The target is a GrpB family protein from Actinomycetes.

Target sequence: MSSAARPAVLVLPYDPDWPARAADLAAELRAALGPPAVRVEHIGSTAVPGMAAKPVYDLQVGVTELAAAERDFDAPLAALGFQGSPHRQDHVPAGTDDDPARWAKRFWLRRDPAAGPDCNLHVRLLGSPNERLALLFRDWFRAHPEAVPGYAAFKRTLAAAVTDLDAYTDVKDPVVDLVTALAEPWATATGWTPYAS

Starting minibinder sequence: PAKRGGPMTDEELLELLEETLRLIREFIQAFLDFLESLGDIPDIQRAAVAAMVALGIRAIKRVLFQGFREERDRHAQ

All structures and binding effects described here are computed predictions that would need testing at the bench.

The first round made L55V in the binder's second helix, where the leucine lay against F154 and P174 of the target. The variant ranked lower than the starting design, which remained the baseline. It could not be placed reliably on the target, so any explanation is an inference: valine is shorter and less comfortable in a helix, and may have failed to span the two rings.

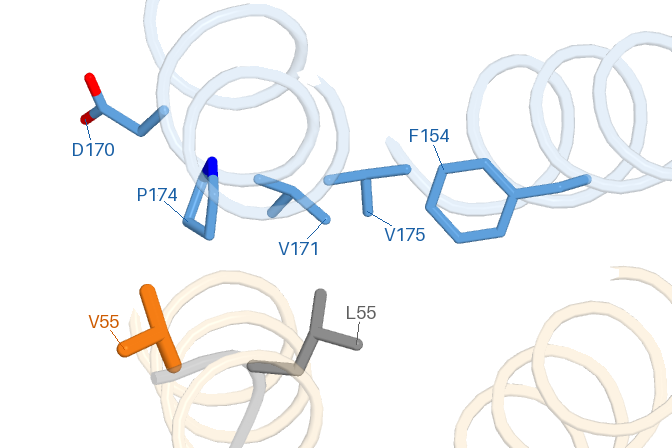
L55V, with the old side chain in gray, the new one in orange, and target residues F154, D170, V171, P174 and V175 in blue. Only one of the repeated predictions is pictured each time, with dashes for its possible hydrogen bonds; the description keeps to bonds found in a majority of the models.

Round two paired I41Y with R62N. In the binder's loop, I41 had touched target L182, while R62 in the second helix had hydrogen-bonded to target T163 and rested on A167. The result was a poorer predicted binder, with no dependable pose. Asparagine may have lacked the reach of arginine, or tyrosine may have been too bulky for the loop site.

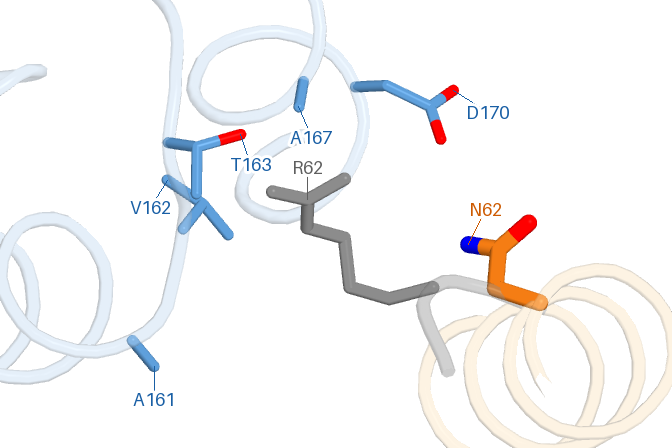
R62N laid onto the earlier design's pose, near target T163, A167 and D170.

Next came A51I with R62S, replacing a small second-helix contact with target P174 along with the arginine that reached T163 and A167. This pair ranked below the baseline, and its position on the target was uncertain. Crowding at the proline and loss of the long polar side chain were both plausible causes.

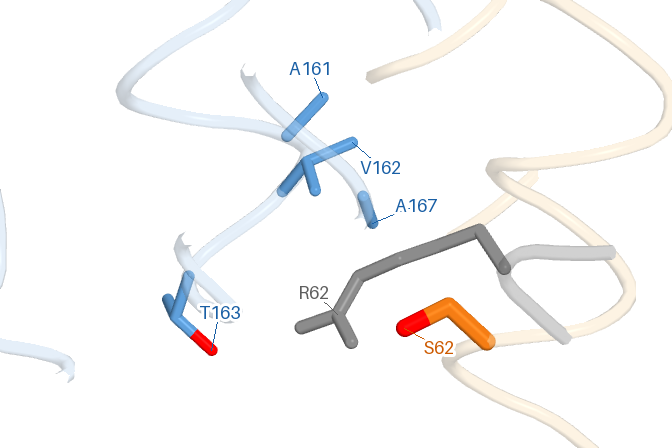
R62S beside target A161, V162, T163 and A167.

In round four, F34L accompanied R62V. Binder F34, on the first helix, had sat among target G150, Y151, V175, L178 and V179, well away from the arginine's partners T163 and A167. The variant was a poorer predicted binder and gave no trustworthy contacts. Leucine may have underfilled that broad hydrophobic patch, although the arginine was lost at the same time.

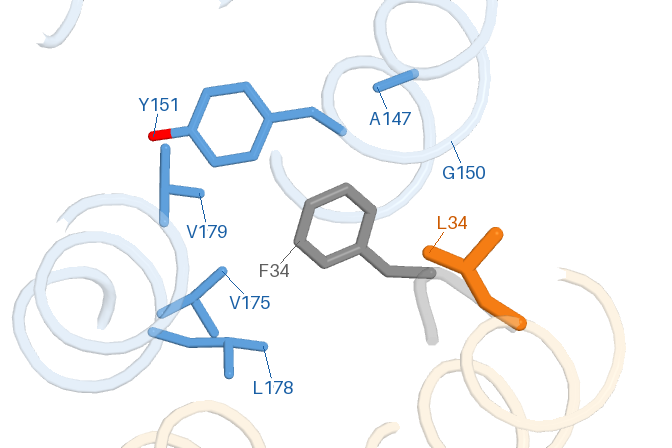
F34L overlaid on the earlier design's pose, among target G150, Y151, V175, L178 and V179.

Round five combined S37A and A54I. The first-helix serine had only grazed target E146, A147 and G150, and the second-helix alanine had lain against P174. Together the mutations lowered the ranking and left the binding mode unresolved. An isoleucine might not fit where a methyl group already met the proline, but a cost from removing the serine hydroxyl could not be excluded.

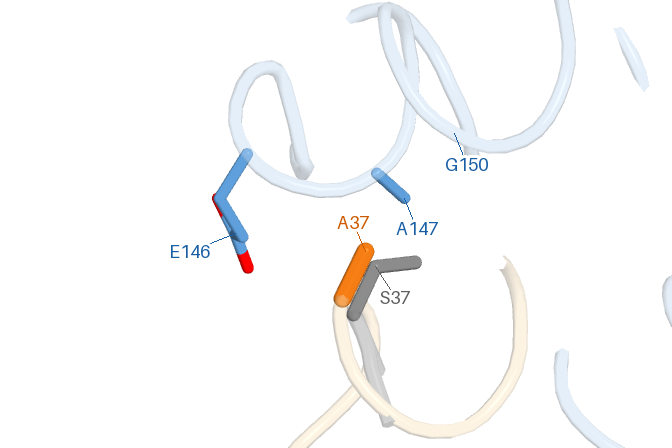
S37A with target E146, A147 and G150.

L35M was tried alone in round six, at a first-helix position that just brushed target L178. It ranked lower, and no reliable complex emerged. So light a contact did not explain why such a conservative exchange should matter.

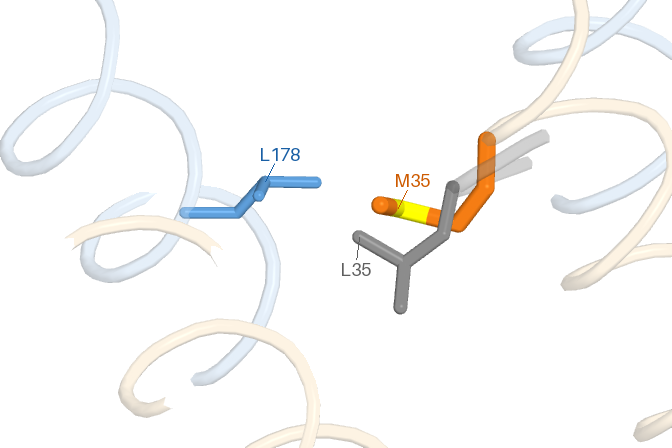
L35M next to target L178.

Round seven made the single mutation F34V, removing the ring that contacted target G150, Y151, V175, L178 and V179. This gave a poorer predicted binder without a well-defined pose. Here the loss belonged to position 34 alone. Valine kept the hydrophobic character, but was probably too short to reach across a patch formed by two target helices.

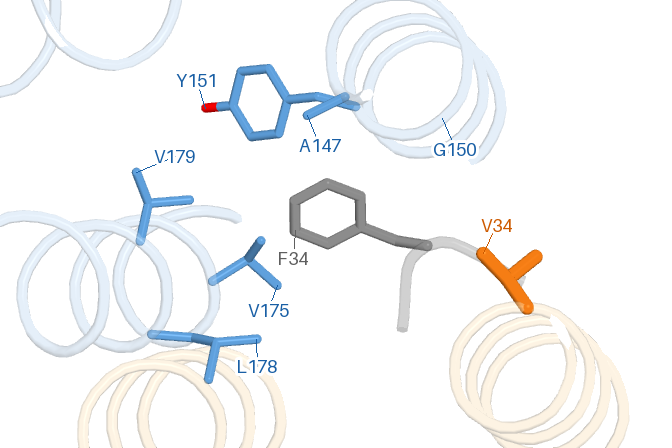
F34V laid onto the earlier design's pose, facing target G150, Y151, V175, L178 and V179.

F34N and I41D followed in round eight, changing the binder residues that met the patch around target Y151 and V175 and, from the loop, L182. The design ranked lower and could not be positioned with confidence, so the starting sequence was still the baseline. Burying an amide or a carboxylate against nonpolar surface costs hydration, and either mutation may have paid that price.

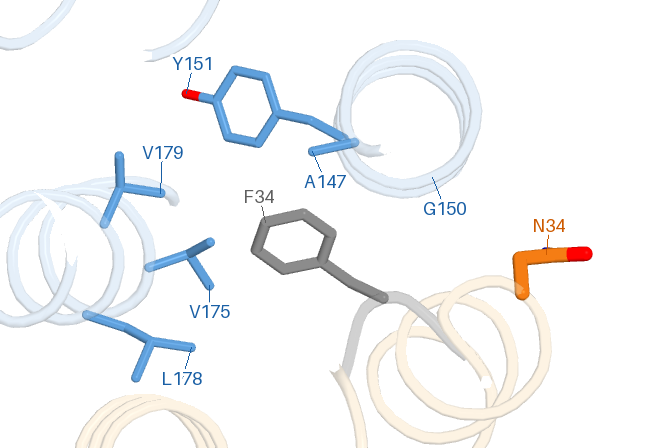
F34N superimposed on the earlier design's pose, with target G150, Y151, V175, L178 and V179.

Round nine introduced M52Y and G67Q in the second helix, where neither original residue had kept a consistent contact with the target. The variant ranked far higher and became the baseline, carrying both mutations forward. Binder Y52 hydrogen-bonded to the backbone of target A94 and lay against A94, D177 and L178. Binder Q67 hydrogen-bonded to the backbone of target A161 and T163, made a further hydrogen bond to T163, and nestled against V162 and T163.

The pose shifted as well. Binder F27 and F31 gained target F154, and L35 settled onto L178, while the binder's A30, F34 and I44 lost their respective contacts with F154, L178 and L182. The likely benefit was that two side chains, about four helical turns apart, now tied the helix to separate target loops, where backbone groups can be free to take a partner. Neither mutation could be credited separately.

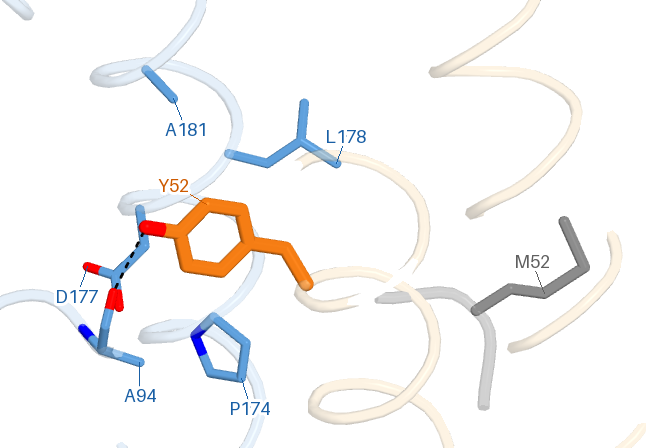
M52Y, with the old binder laid onto the new pose, near target A94, D177, L178 and A181.

Round ten applied L38W and I60A to this baseline. L38 on the first helix had contacted target W140 and L182, and I60 on the second had covered V171. The outcome was a much poorer predicted binder. The tryptophan kept both partners and added target V179, whereas the alanine hardly reached V171. Uncovering that valine may have outweighed the added contact, or the large indole may itself have fitted awkwardly.

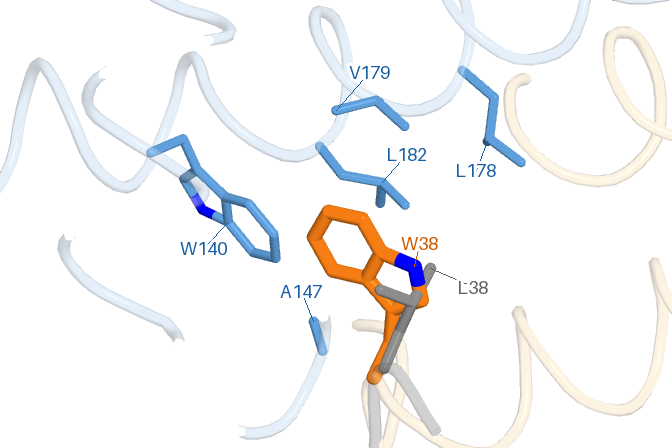
L38W among target W140, A147, L178, V179 and L182.

In round eleven, F34V was combined with L64Y. In the shifted pose, binder F34 touched target F141, G150, Y151, V175 and V179, and L64 on the second helix touched A161. The pair ranked far below the baseline, with no credible placement on the target. That agreed with the earlier result for valine at position 34, though a bulky tyrosine beside target A161 might have contributed.

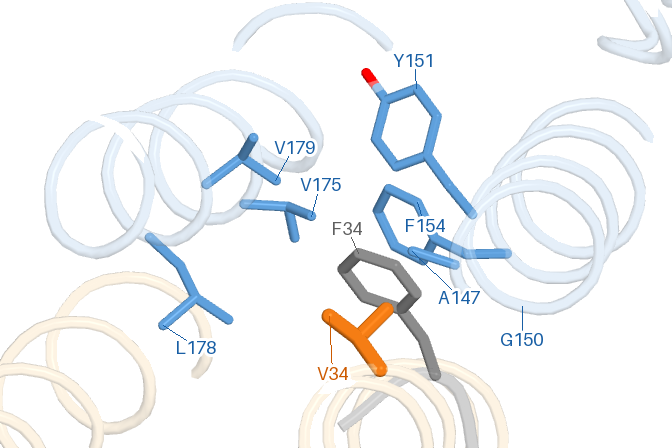
F34V with target G150, Y151, F154, V175 and V179.

Round twelve tested L55R, at a leucine whose target contact was now P174. Its ranking was far lower. The arginine still lay against the proline, but binder V49 lost target L178 and binder Y52 lost its packing against A94. A charged group at this largely nonpolar site probably disturbed the seating of the helix. Taken with L55V, this suggested that both the shape and the hydrophobicity of leucine mattered.

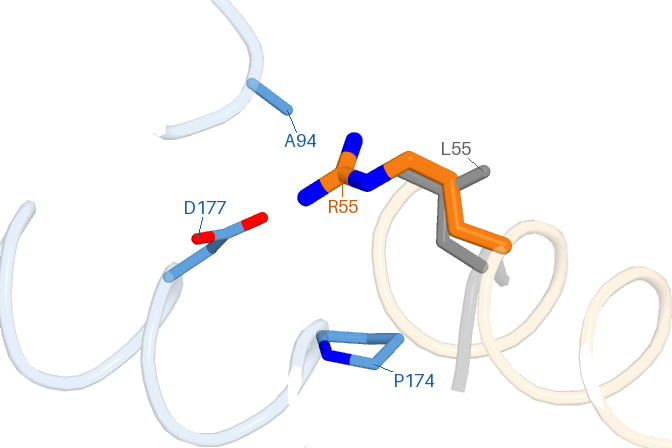
L55R near target A94, P174 and D177.

S37V and G56M made up round thirteen. Binder S37 had skimmed target A147 and G150, and G56 on the second helix had only marginal contact with V171 and P174. This was a far poorer predicted binder, even though the valine now packed against target A147 and the methionine against P174 and V175. The contacts alone did not account for the drop. Possibly one or both positions needed a small residue to let the helices approach closely.

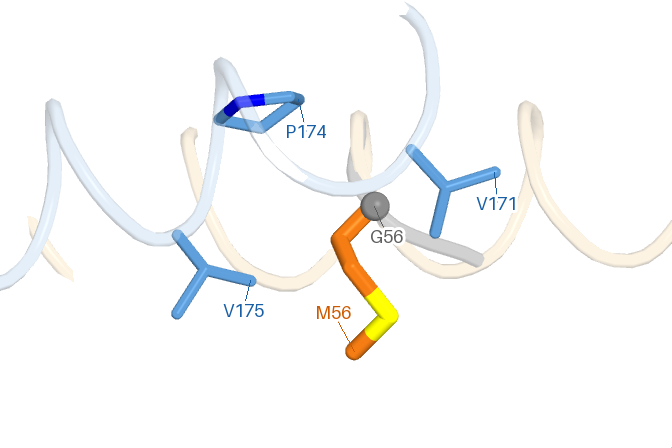
G56M facing target V171, P174 and V175.

Round fourteen made F27I on the first helix, where the ring had rested on target F154, L158 and V171. It ranked higher and was carried forward into the baseline. The isoleucine retained F154 and L158 and exchanged V171 for A161. Elsewhere, binder A30, Q45 and V49 picked up target F154, P185 and L182 respectively, while binder L64 let go of A161. A more compact hydrophobic side chain seems to have allowed both helices to settle better along the target.

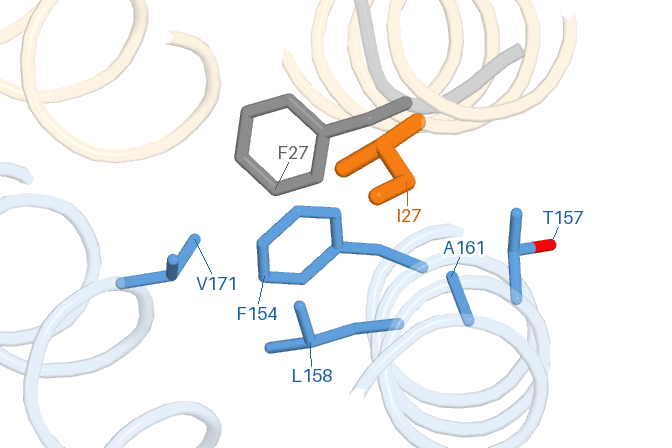
F27I among target F154, T157, L158, A161 and V171.

Round fifteen brought F34M together with E71M. Binder F34 had still occupied the site formed by target F141, G150, Y151, V175 and V179, and E71, late in the second helix, had no persistent partner. The ranking was essentially unchanged, and neither mutation was kept. M34 held G150, Y151 and V175 and reached F154, giving up F141 and V179. Binder M71 lightly touched target T163, and binder P42 gained P185. A long, flexible methionine could apparently stand in for the ring, although compensation by the second mutation remained possible.

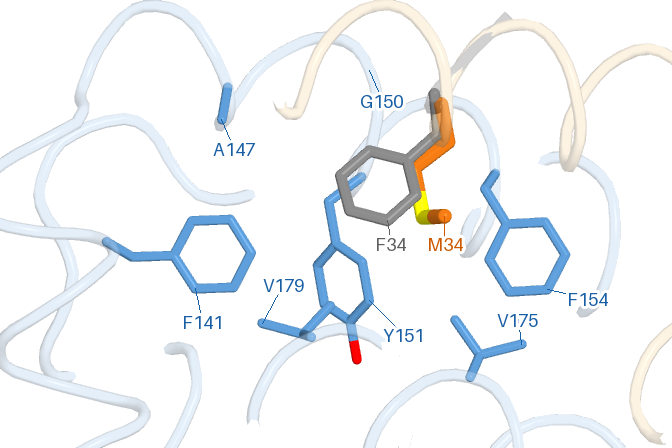
F34M surrounded by target F141, G150, Y151, F154, V175 and V179.

F31L, in round sixteen, replaced a first-helix ring that touched target F154, V175 and L178. The variant ranked about level with the baseline, which retained F31. Leucine preserved the contacts with F154 and V175 but not L178, suggesting that hydrophobic bulk against the first two mattered more here than aromaticity.

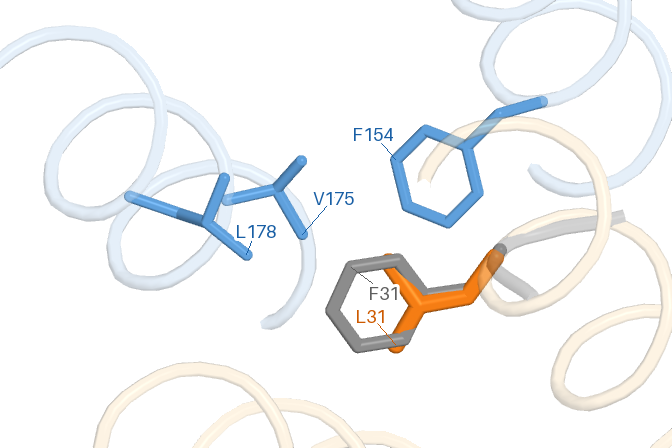
F31L against target F154, V175 and L178.

Round seventeen made Y52V and Q67V. The tyrosine had hydrogen-bonded to the backbone of target A94 and contacted A94, D177, L178 and A181, while the glutamine had engaged A161, V162 and T163. The double mutant was a poorer predicted binder and was set aside. Neither valine maintained a target contact, and the pose moved. Binder I44, A54 and L55 regained target L182, P174 and F154, as in the starting design, while binder F34, L38 and Q45 lost F141, L182 and P185. Valine is short and has no side-chain hydrogen-bonding group, so the result supported the idea that Y52 and Q67, as a pair, had held the binder in its shifted position.

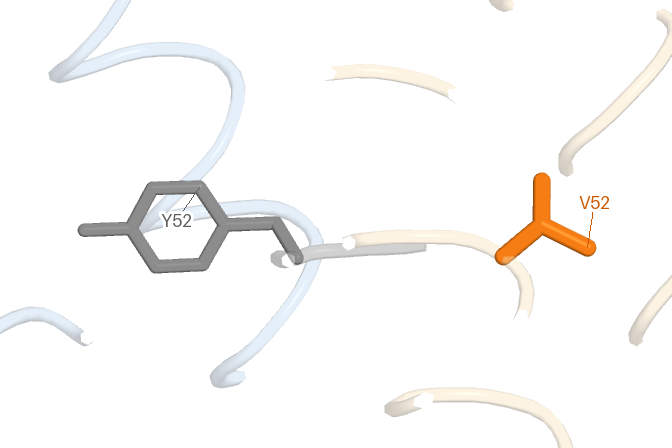
Y52V, with the old binder laid onto the new pose and no target residue close enough to be drawn.

The best design overall was the baseline from round fourteen, which carried F27I, M52Y and G67Q. It ranked far higher than the start and had a confidently predicted interface.

Its sequence: PAKRGGPMTDEELLELLEETLRLIREIIQAFLDFLESLGDIPDIQRAAVAAYVALGIRAIKRVLFQQFREERDRHAQ

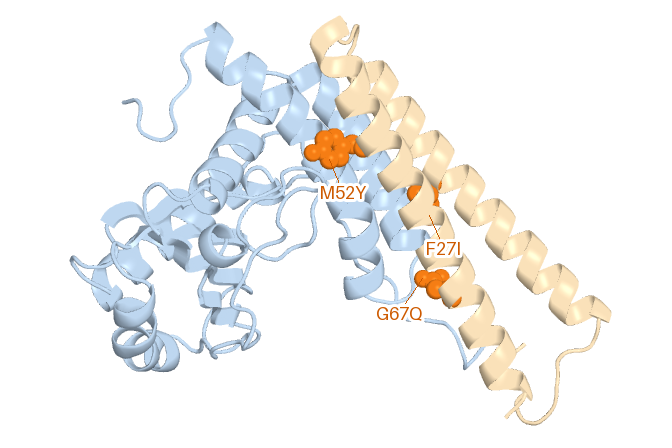
The whole final complex, with the target in pale blue, the binder in pale orange and the side chains that differ from the start as orange spheres.

For this target, the predictions favored a hydrophobic helical face flanked by side chains able to hydrogen-bond to loops. Those flanking positions were binder Y52, reaching the backbone of target A94 while lying over D177, L178 and A181, and binder Q67, bonding to target A161 and T163. The evidence supported them only as a pair. On the binder's first helix, I27, A30, F31 and F34 covered the target surface around Y151, F154, L158 and V175. Isoleucine was preferred to phenylalanine at 27, phenylalanine and leucine served about equally at 31, and 34 called for a large or long nonpolar residue, phenylalanine or perhaps methionine. Binder L35, L38, I41 and V49 extended the cover over target W140, L178 and L182, while binder A59, I60 and V63 gathered around target V171, and binder R62 formed a salt bridge with D170.

The predictions disfavored valine at 34, valine or arginine at 55, and shortening 52 and 67 together. Evidence from paired mutations also argued, less firmly, against polar residues at 34 and 41, trimming I60 or R62, and adding bulk at 38 or 64 or at the small positions 37, 51, 54 and 56. Extra contact was not enough to raise a design's rank, and the favored side chains were those whose size and polarity appeared to match the surface they faced.